The site on this alphaproteobacterial response regulator receiver domain-containing protein posed a mixed chemical problem. Its helices set hydrophobic side chains right beside aspartates and arginines, next to a loop of mostly uncharged residues. The binder, an antibody Fv, had to cover nonpolar surface without burying those charges unpartnered.

Target: MPDLLSALRGRRILVVEDEYMMADDLQYDLEKAGAKVVGPVPSVADALRLLATEDAIDGAILDVNLRGEKAYPVADVLRDRGIPFVLATGYEQWALPGAYKDVPRCEKPVDLRHLARTLFG

Starting Fv: VH: QVQLVQSGAEVKKPGSSVKVSCKASGGDFELSAFHWVRQAPGQGLEWIGRIFPVFGTKNYNQKFKGRATITADKSTSTAYMELSSLRSEDTAVYYCARNSILAYYFLEYWGQGTLVTVSS VL: QIQLTQSPSSLSASVGDRVTITCSASSSIYAVYWYQQKPGKAPKAWIYYGDELASGVPSRFSGSGSGTDYTLTISSLQPEDFATYYCQQFYNNVATFGGGTKVEIK

Computed backbone of the complex, before any changes:
């Protein structure tokens, strides 16, 4: 069975996460797996600015809630560009709006094998 | 608080051009998408196009490609739509609209509309 | 290019009636967005993501649907609901509006 983490090697992954320790942990894990992290960034505005300046983003992981704002505008731009992405959720159950019900979800803390399979498998 | 204020009504001859302005206040102009939508008398809404200043991208309804030009000026926080080669069927109210903070596809904020009348 | 077909194009109903408006897409879309427009006024953002009410929209309004078929429902029509309702979608960098449904109070 191929190593799922190898699918991350060389990939450029946008990370949108407002909690410092979670962002640092995810960045460390992704880089250890051979991915390049774009960001991490803590807000919709920062994510949009990175999307305007960064080339060749292969995938993204978005925390749904960013300091009281929703990441859905970032999701809309990623869809426009055909960039695969997942929505990271906290421990609480929540419903996605109908527009995003088909978008894959990852529970926090993020399992990189699940992420790799979801984005690239 | 987001507001969109458009330029005043215009009367034009067939074959001429019109340029409608839309001054935005509130929010982050550069990170917003600005759309133009028109409505002929007694008719439905028709999307013309949009500009997304932070990405420098513009997209048009194919019906208006070649006649419509949408631009933005960050220094004045103003979006513009120019329509050339006007015909009588271009008589309409022209609206600018700006995306919701909730979704780029949801036009939450609308200007008051600009009536453009094309008559010979 | 995705076409949105609204039905009916117009309807008359009494205060208190349940009203249902449909919006059908020519191919599958992510969601529709609904707008209310009263005569002489700009459209107002009404329902987003197909089923979420914009701020200030009364709870008698609801949206539903997926894929190609979407509805807007008014559970108990009020006099202030006299308006034209438009659906809209955005796909491949192009927006499309439905033709509108005019709701008239009998």
């Amino acid at each position: 069975m191929p190593d799922l983490l190898s699918a991350l090697r060389g990939r450029r992954i946008l990370v949108v996460e407002d909690e410092y320790m979670m962002a640092d942990d995810l960045q460390y894990d992704l880089e250890k797996a051979g991915a390049k992290v774009v960001g991490p960034v803590p807000s919709v505005a920062d994510a949009l600015r990175l999307l305007a300046t960064e080339d060749a983003i292969d995938g993204a992981i978005l925390d749904v809630n960013l300091r009281g704002e929703k990441a859905y505008p970032v999701a809309d731009v990623l869809r426009d560009r055909g960039i695969p992405f997942v929505l990271a959720t906290g421990y609480e159950q929540w419903a996605l709006p109908g527009a995003y019900k088909d978008v894959p979800r990852c529970e926090k803390p993020v399992d990189l094998r699940h992420l790799a399979r979801t984005l690239f498998g | 608080q987001v507001q969109l204020v458009q330029s005043g009504a215009e009367v034009k001859k067939p074959g001429s051009s019109v340029k409608v302005s839309c001054k935005a206040s509130g929010g982050d102009f550069e990170l917003s998408a600005f759309h133009w939508v028109r409505q002929a008398p007694g008719q439905g809404l028709e999307w013309i196009g949009r500009i997304f200043p932070v990405f420098g991208t513009k997209n048009y309804n194919q019906k208006f490609k070649g006649r419509a030009t949408i631009t933005a000026d960050k220094s004045t926080s103003t979006a513009y739509m120019e329509l050339s080669s006007l015909r009588s069927e271009d008589t309409a109210v022209y609206y600018c609209a700006r995306n919701s903070i909730l979704a780029y596809y949801f036009l939450e904020y609308w200007g008051q509309g600009t009536l453009v009348t094309v008559s010979s | 290019q995705i076409q949105l077909t609204q039905s009916p194009s117009s309807l008359s109903a009494s205060v208190g009636d349940r009203v249902t408006i449909t919006c059908s897409a020519s191919s599958s879309i992510y969601a529709v967005y609904w707008y209310q427009q009263k005569p002489g006024k700009a459209p107002k953002a009404w329902i987003y993501y197909g089923d979420e009410l914009a701020s200030g929209v009364p709870s008698r309004f609801s949206g539903s649907g997926s894929g190609t078929d979407y509805t807007l429902t008014i559970s108990s029509l009020q006099p202030e609901d006299f308006a034209t309702y438009y659906c809209q979608q955005f796909y491949n960098n192009v927006a499309t509006f439905g033709g509108g449904t005019k709701v008239e109070i009998k």

All structures and binding changes here were computed, not measured. Binder residues carry H: (heavy) or L: (light), target residues have no prefix, and numbering runs sequentially along each chain.

## Variant 1: H:F55L

With H:F55L, predicted affinity fell sharply below that of the starting design, the initial template. In CDR-H2, H:Phe55 had rested against Leu51, Ala52, Val77 and Arg81. The variant could not be placed reliably on the target, so its contacts offered no explanation.

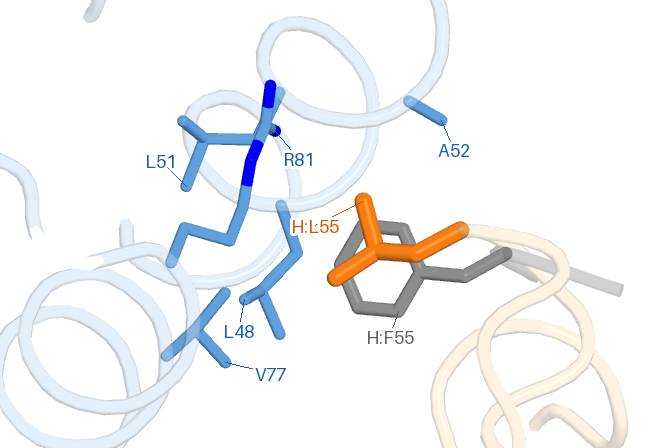
H:F55L is shown with the old side chain gray, the new one orange, and target Leu48, Leu51, Ala52, Val77 and Arg81 blue. In every panel, a dashed line is a polar contact in that particular model; the text follows the consensus of the predictions, so the two can differ.

## Variant 2: H:V54W and H:Y105K

Once H:V54W and H:Y105K were introduced, the modelled interaction weakened greatly, leaving no trustworthy pose. H:Val54 in CDR-H2 had only grazed Ala52, whereas H:Tyr105 in CDR-H3 had hydrogen-bonded to Asp80 and the Asp76 backbone. Losing those bonds or adding tryptophan's bulk could each have been responsible.

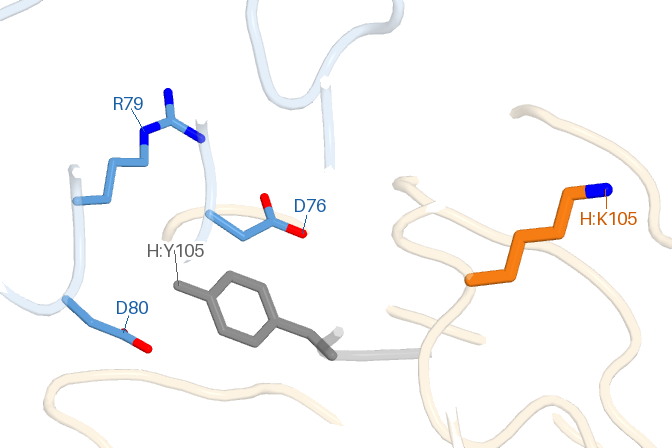
H:Y105K is overlaid on the template's pose beside Asp76, Arg79 and Asp80.

## Variant 3: H:Y104L

With H:Y104L in CDR-H3, the complex was predicted to form far more readily, and this became the template. The tyrosine had lain against Leu48, Pro73, Asp76 and Val77; leucine kept only the packing and backbone hydrogen bond with Asp76. H:Phe52 also left Val77, and L:Ala31 left Ala99. However, L:Tyr49 now met and hydrogen-bonded to Asp76, and L:Asp51 bonded to the Gly98 backbone. The smaller side chain probably let the light chain settle more favorably.

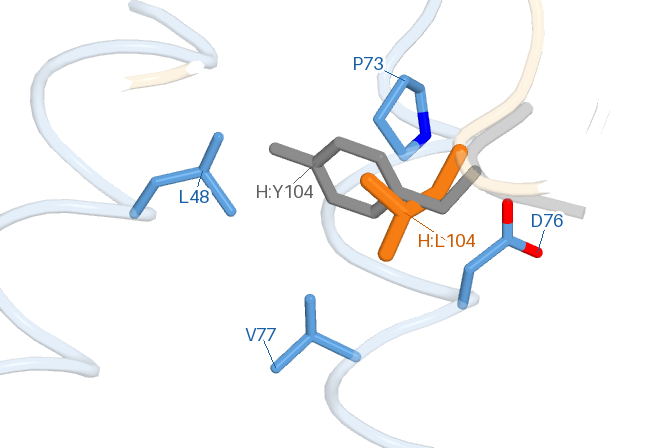
H:Y104L is shown with Leu48, Pro73, Asp76 and Val77.

## Variant 4: H:V54K and L:Y49N

Together, H:V54K and L:Y49N made the Fv a much poorer predicted binder, with no dependable placement. H:Val54 had leaned on Arg49, which might repel a lysine. In CDR-L2, L:Tyr49 had spanned Tyr72, Asp76, Pro97, Ala99 and Tyr100, a reach asparagine could hardly match. The two effects could not be separated.

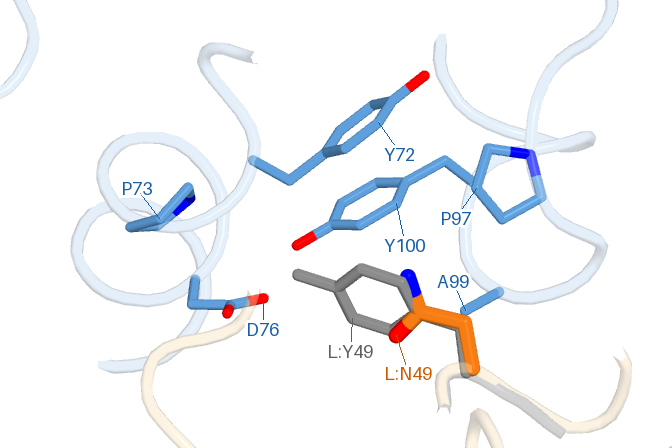
L:Y49N is overlaid on the template's pose among Tyr72, Pro73, Asp76, Pro97, Ala99 and Tyr100.

## Variant 5: H:Y105H

Predicted affinity improved with H:Y105H, which joined the template. Histidine gave up tyrosine's hydrogen bond to the Asp76 backbone but still lay against that residue and bonded to Asp80. Next door, H:Leu104 gained contact with Val77. A compact polar ring may have fitted more comfortably beside the aspartates.

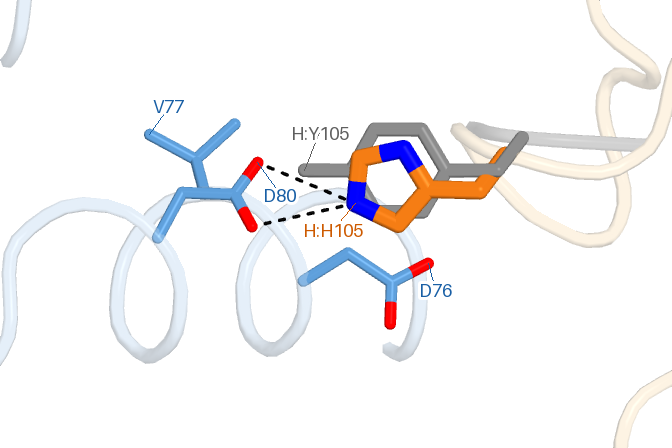
H:Y105H is shown with Asp76, Val77 and Asp80.

## Variant 6: H:L104R

Once H:L104R was in place, the computed interaction weakened severely. Leucine had contacted Asp76 and Val77, while the arginine variant yielded no credible pose. Despite the nearby aspartate, a long, charged side chain seemed ill suited to a position where leucine had already outperformed the larger tyrosine.

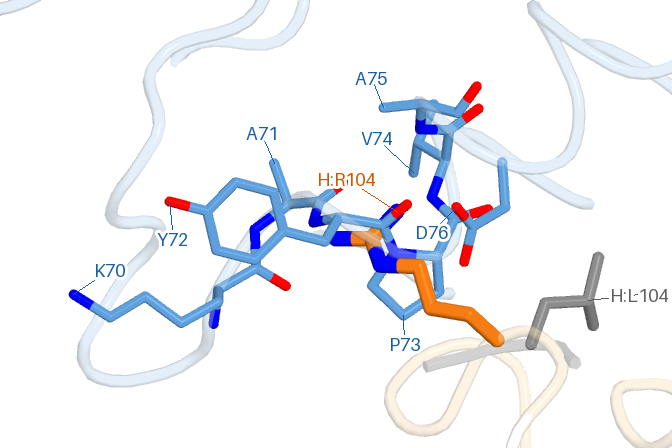
H:L104R is overlaid on the template's pose beside target residues Lys70 through Asp76.

## Variant 7: H:I101E and L:G50I

With H:I101E and L:G50I, the complex was expected to form more readily, and both swaps entered the template. In CDR-H3, glutamate merely brushed Pro73, as isoleucine had. In CDR-L2, L:Gly50 had lacked a steady partner, but L:Ile50 covered Gly98 and Ala99. L:Tyr49 gained backbone-to-backbone hydrogen bonds with those residues and L:Asp51 formed a salt bridge with Lys101, although H:Leu104 lost Val77. This suggested a better-seated CDR-L2, but neither swap was tested alone.

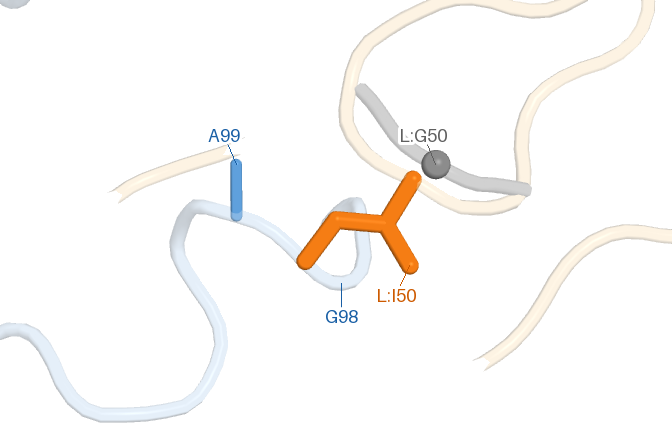
L:G50I is shown with Gly98 and Ala99.

## Variant 8: H:F55L

On this template, H:F55L made no appreciable difference to predicted binding and was not kept. Leucine retained Leu51, Ala52 and Val77 but lost Leu48, while H:Val54 picked up Arg49. The same swap had been very costly in the starting design; perhaps the remodelled interface depended less on this ring.

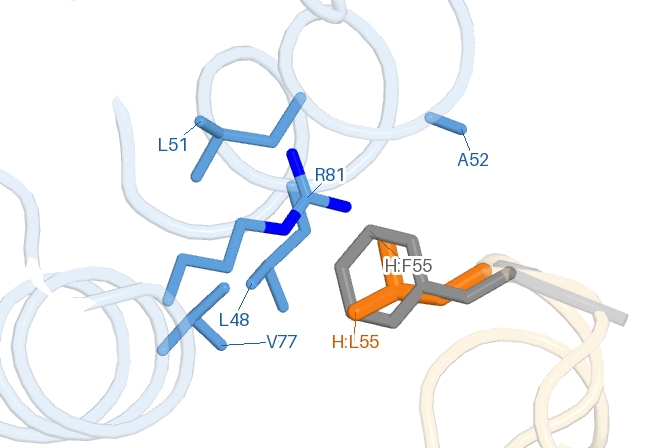
H:F55L is shown with Leu48, Leu51, Ala52, Val77 and Arg81.

## Variant 9: L:Y30F

Predicted affinity was essentially unaltered by L:Y30F in CDR-L1, and the template stood. Phenylalanine kept tyrosine's contact with Arg79 and also reached Ala99, Tyr100 and Val103. H:Leu104 regained Val77, but L:Phe90 parted from Asp80, so gains and losses may have cancelled.

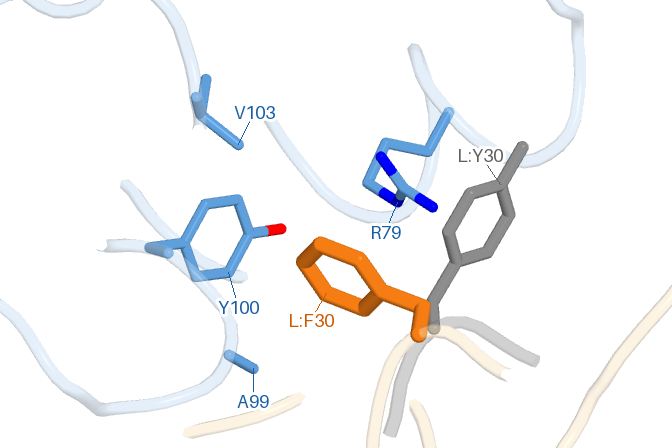
L:Y30F is shown with Arg79, Ala99, Tyr100 and Val103.

## Variant 10: L:N93K

After L:N93K in CDR-L3, the modelled interaction persisted much as before, and the swap was dropped. Asparagine had only skimmed Asp80, and lysine found no lasting partner despite its complementary charge. The salt bridge between L:Asp51 and Lys101 disappeared without evident cost.

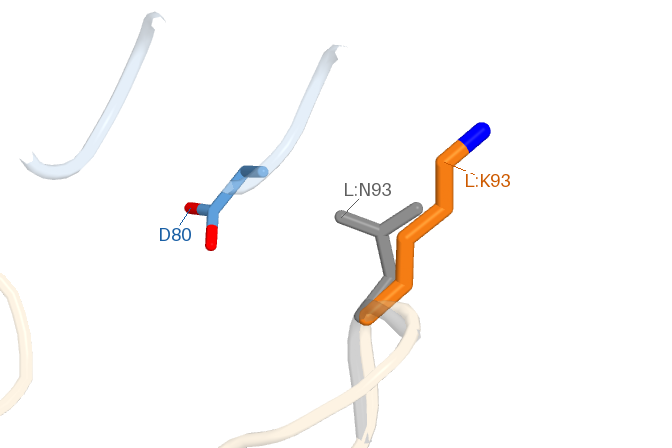
L:N93K is shown with Asp80.

## Variant 11: H:V54I and L:Y30S

Given H:V54I and L:Y30S, the complex was predicted to form about as readily, leaving the template unchanged. Like valine, isoleucine stayed at the fringe of Leu48, Arg49 and Ala52. Serine preserved tyrosine's contact with Arg79 and added a hydrogen bond to it, possibly offsetting the lost ring. H:Leu31 also picked up Leu48.

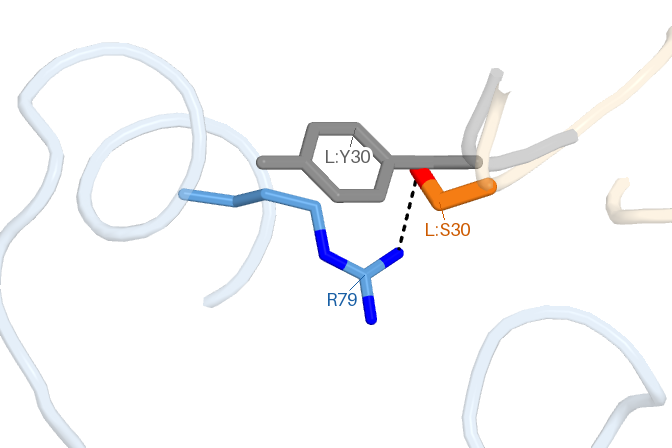
L:Y30S is shown with Arg79.

## Variant 12: L:Y30R and L:Y49R

The pair L:Y30R and L:Y49R made predicted binding far worse. L:Arg30 still lay against Arg79, now bringing like charges together. L:Arg49 kept Tyr72, Pro97, Ala99 and Tyr100 but lost tyrosine's packing with Asp76 and its hydrogen bonds to Asp76, Gly98 and Ala99. L:Asp51 also released Lys101, and L:Phe90 left Asp80, though H:Leu104 regained Val77. Repulsion, the broken polar network or both could explain the drop.

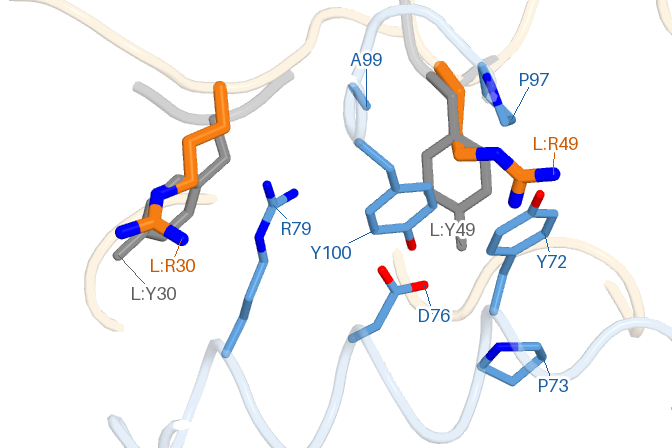
L:Y49R and L:Y30R are shown with Tyr72, Pro73, Asp76, Arg79, Pro97, Ala99 and Tyr100.

## Variant 13: L:Y30S

Computed affinity for L:Y30S alone was about level with the template, which was retained. Serine again touched and hydrogen-bonded to Arg79, where tyrosine had simply packed, and nothing shifted elsewhere. An aromatic ring appeared dispensable here.

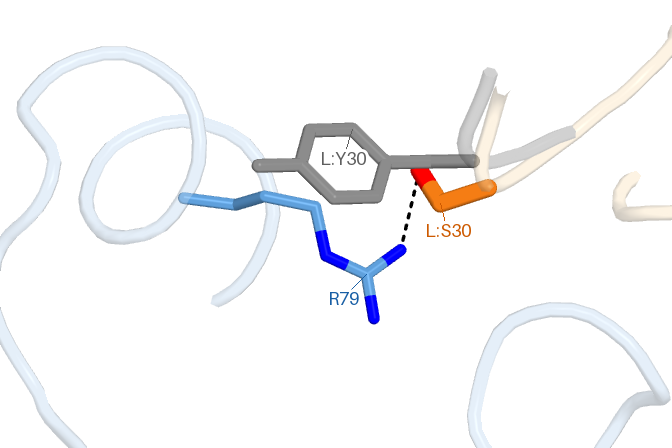
L:Y30S is shown beside Arg79.

## Variant 14: H:F55Y

Once H:F55Y was introduced, the predicted interaction stayed about the same, and the swap was not adopted. The ring still covered Leu51, Ala52 and Val77, while packing against Leu48 gave way to a hydrogen bond with its backbone. That bond may only have repaid the cost of desolvating the hydroxyl.

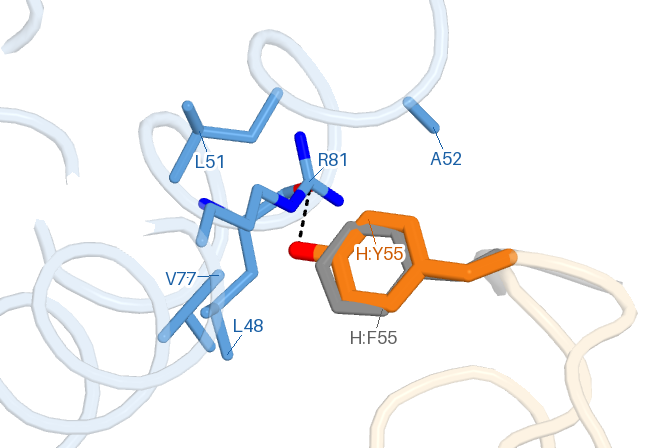
H:F55Y is shown with Leu48, Leu51, Ala52, Val77 and Arg81.

## The final design and the target's preferences

The best design was variant 7, carrying H:I101E, H:Y104L, H:Y105H and L:G50I. It was predicted to bind far better than the start, with a confidently modelled interface.

Final Fv: VH: QVQLVQSGAEVKKPGSSVKVSCKASGGDFELSAFHWVRQAPGQGLEWIGRIFPVFGTKNYNQKFKGRATITADKSTSTAYMELSSLRSEDTAVYYCARNSELALHFLEYWGQGTLVTVSS VL: QIQLTQSPSSLSASVGDRVTITCSASSSIYAVYWYQQKPGKAPKAWIYYIDELASGVPSRFSGSGSGTDYTLTISSLQPEDFATYYCQQFYNNVATFGGGTKVEIK

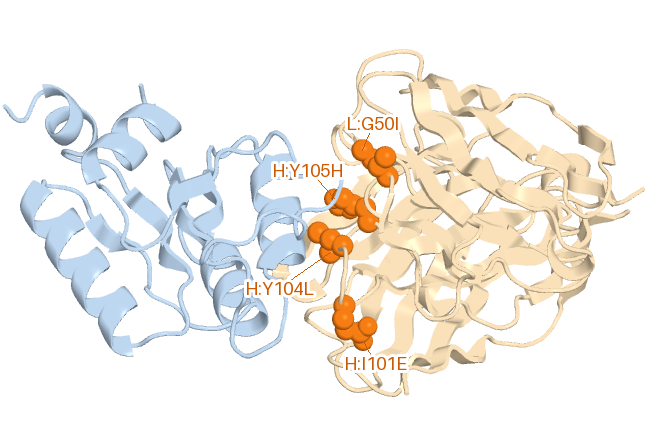
The final complex is shown with the target pale blue, the binder pale orange and side chains differing from the start as orange spheres.

At Asp76 and Asp80, the predictions favored moderately sized CDR-H3 side chains: leucine at H:104 and a hydrogen-bonding histidine at H:105, each preferred to tyrosine. Along the target loop from Pro97 to Lys101, they favored a closely fitted CDR-L2, with L:Tyr49 bridging to Asp76, L:Asp51 facing Lys101, and hydrophobic L:Ile50, whose contribution was not separated from that of H:Glu101.

Elsewhere, H:Asp28 paired with Arg49, H:Leu31 covered Ala45, and H:55 met the nonpolar patch of Leu51, Ala52 and Val77. Phenylalanine was the safest choice there, although tyrosine and leucine matched it in the final template. Against Arg79, L:30 accepted tyrosine, phenylalanine or serine.

The predictions argued against adding positive charge within the interface, despite its aspartates. Arginine at H:104 fared much worse alone, as did the paired swaps placing lysine at H:54 or H:105, or arginine at L:30 and L:49. A new lysine was tolerated only at peripheral L:93, where it brought no predicted gain.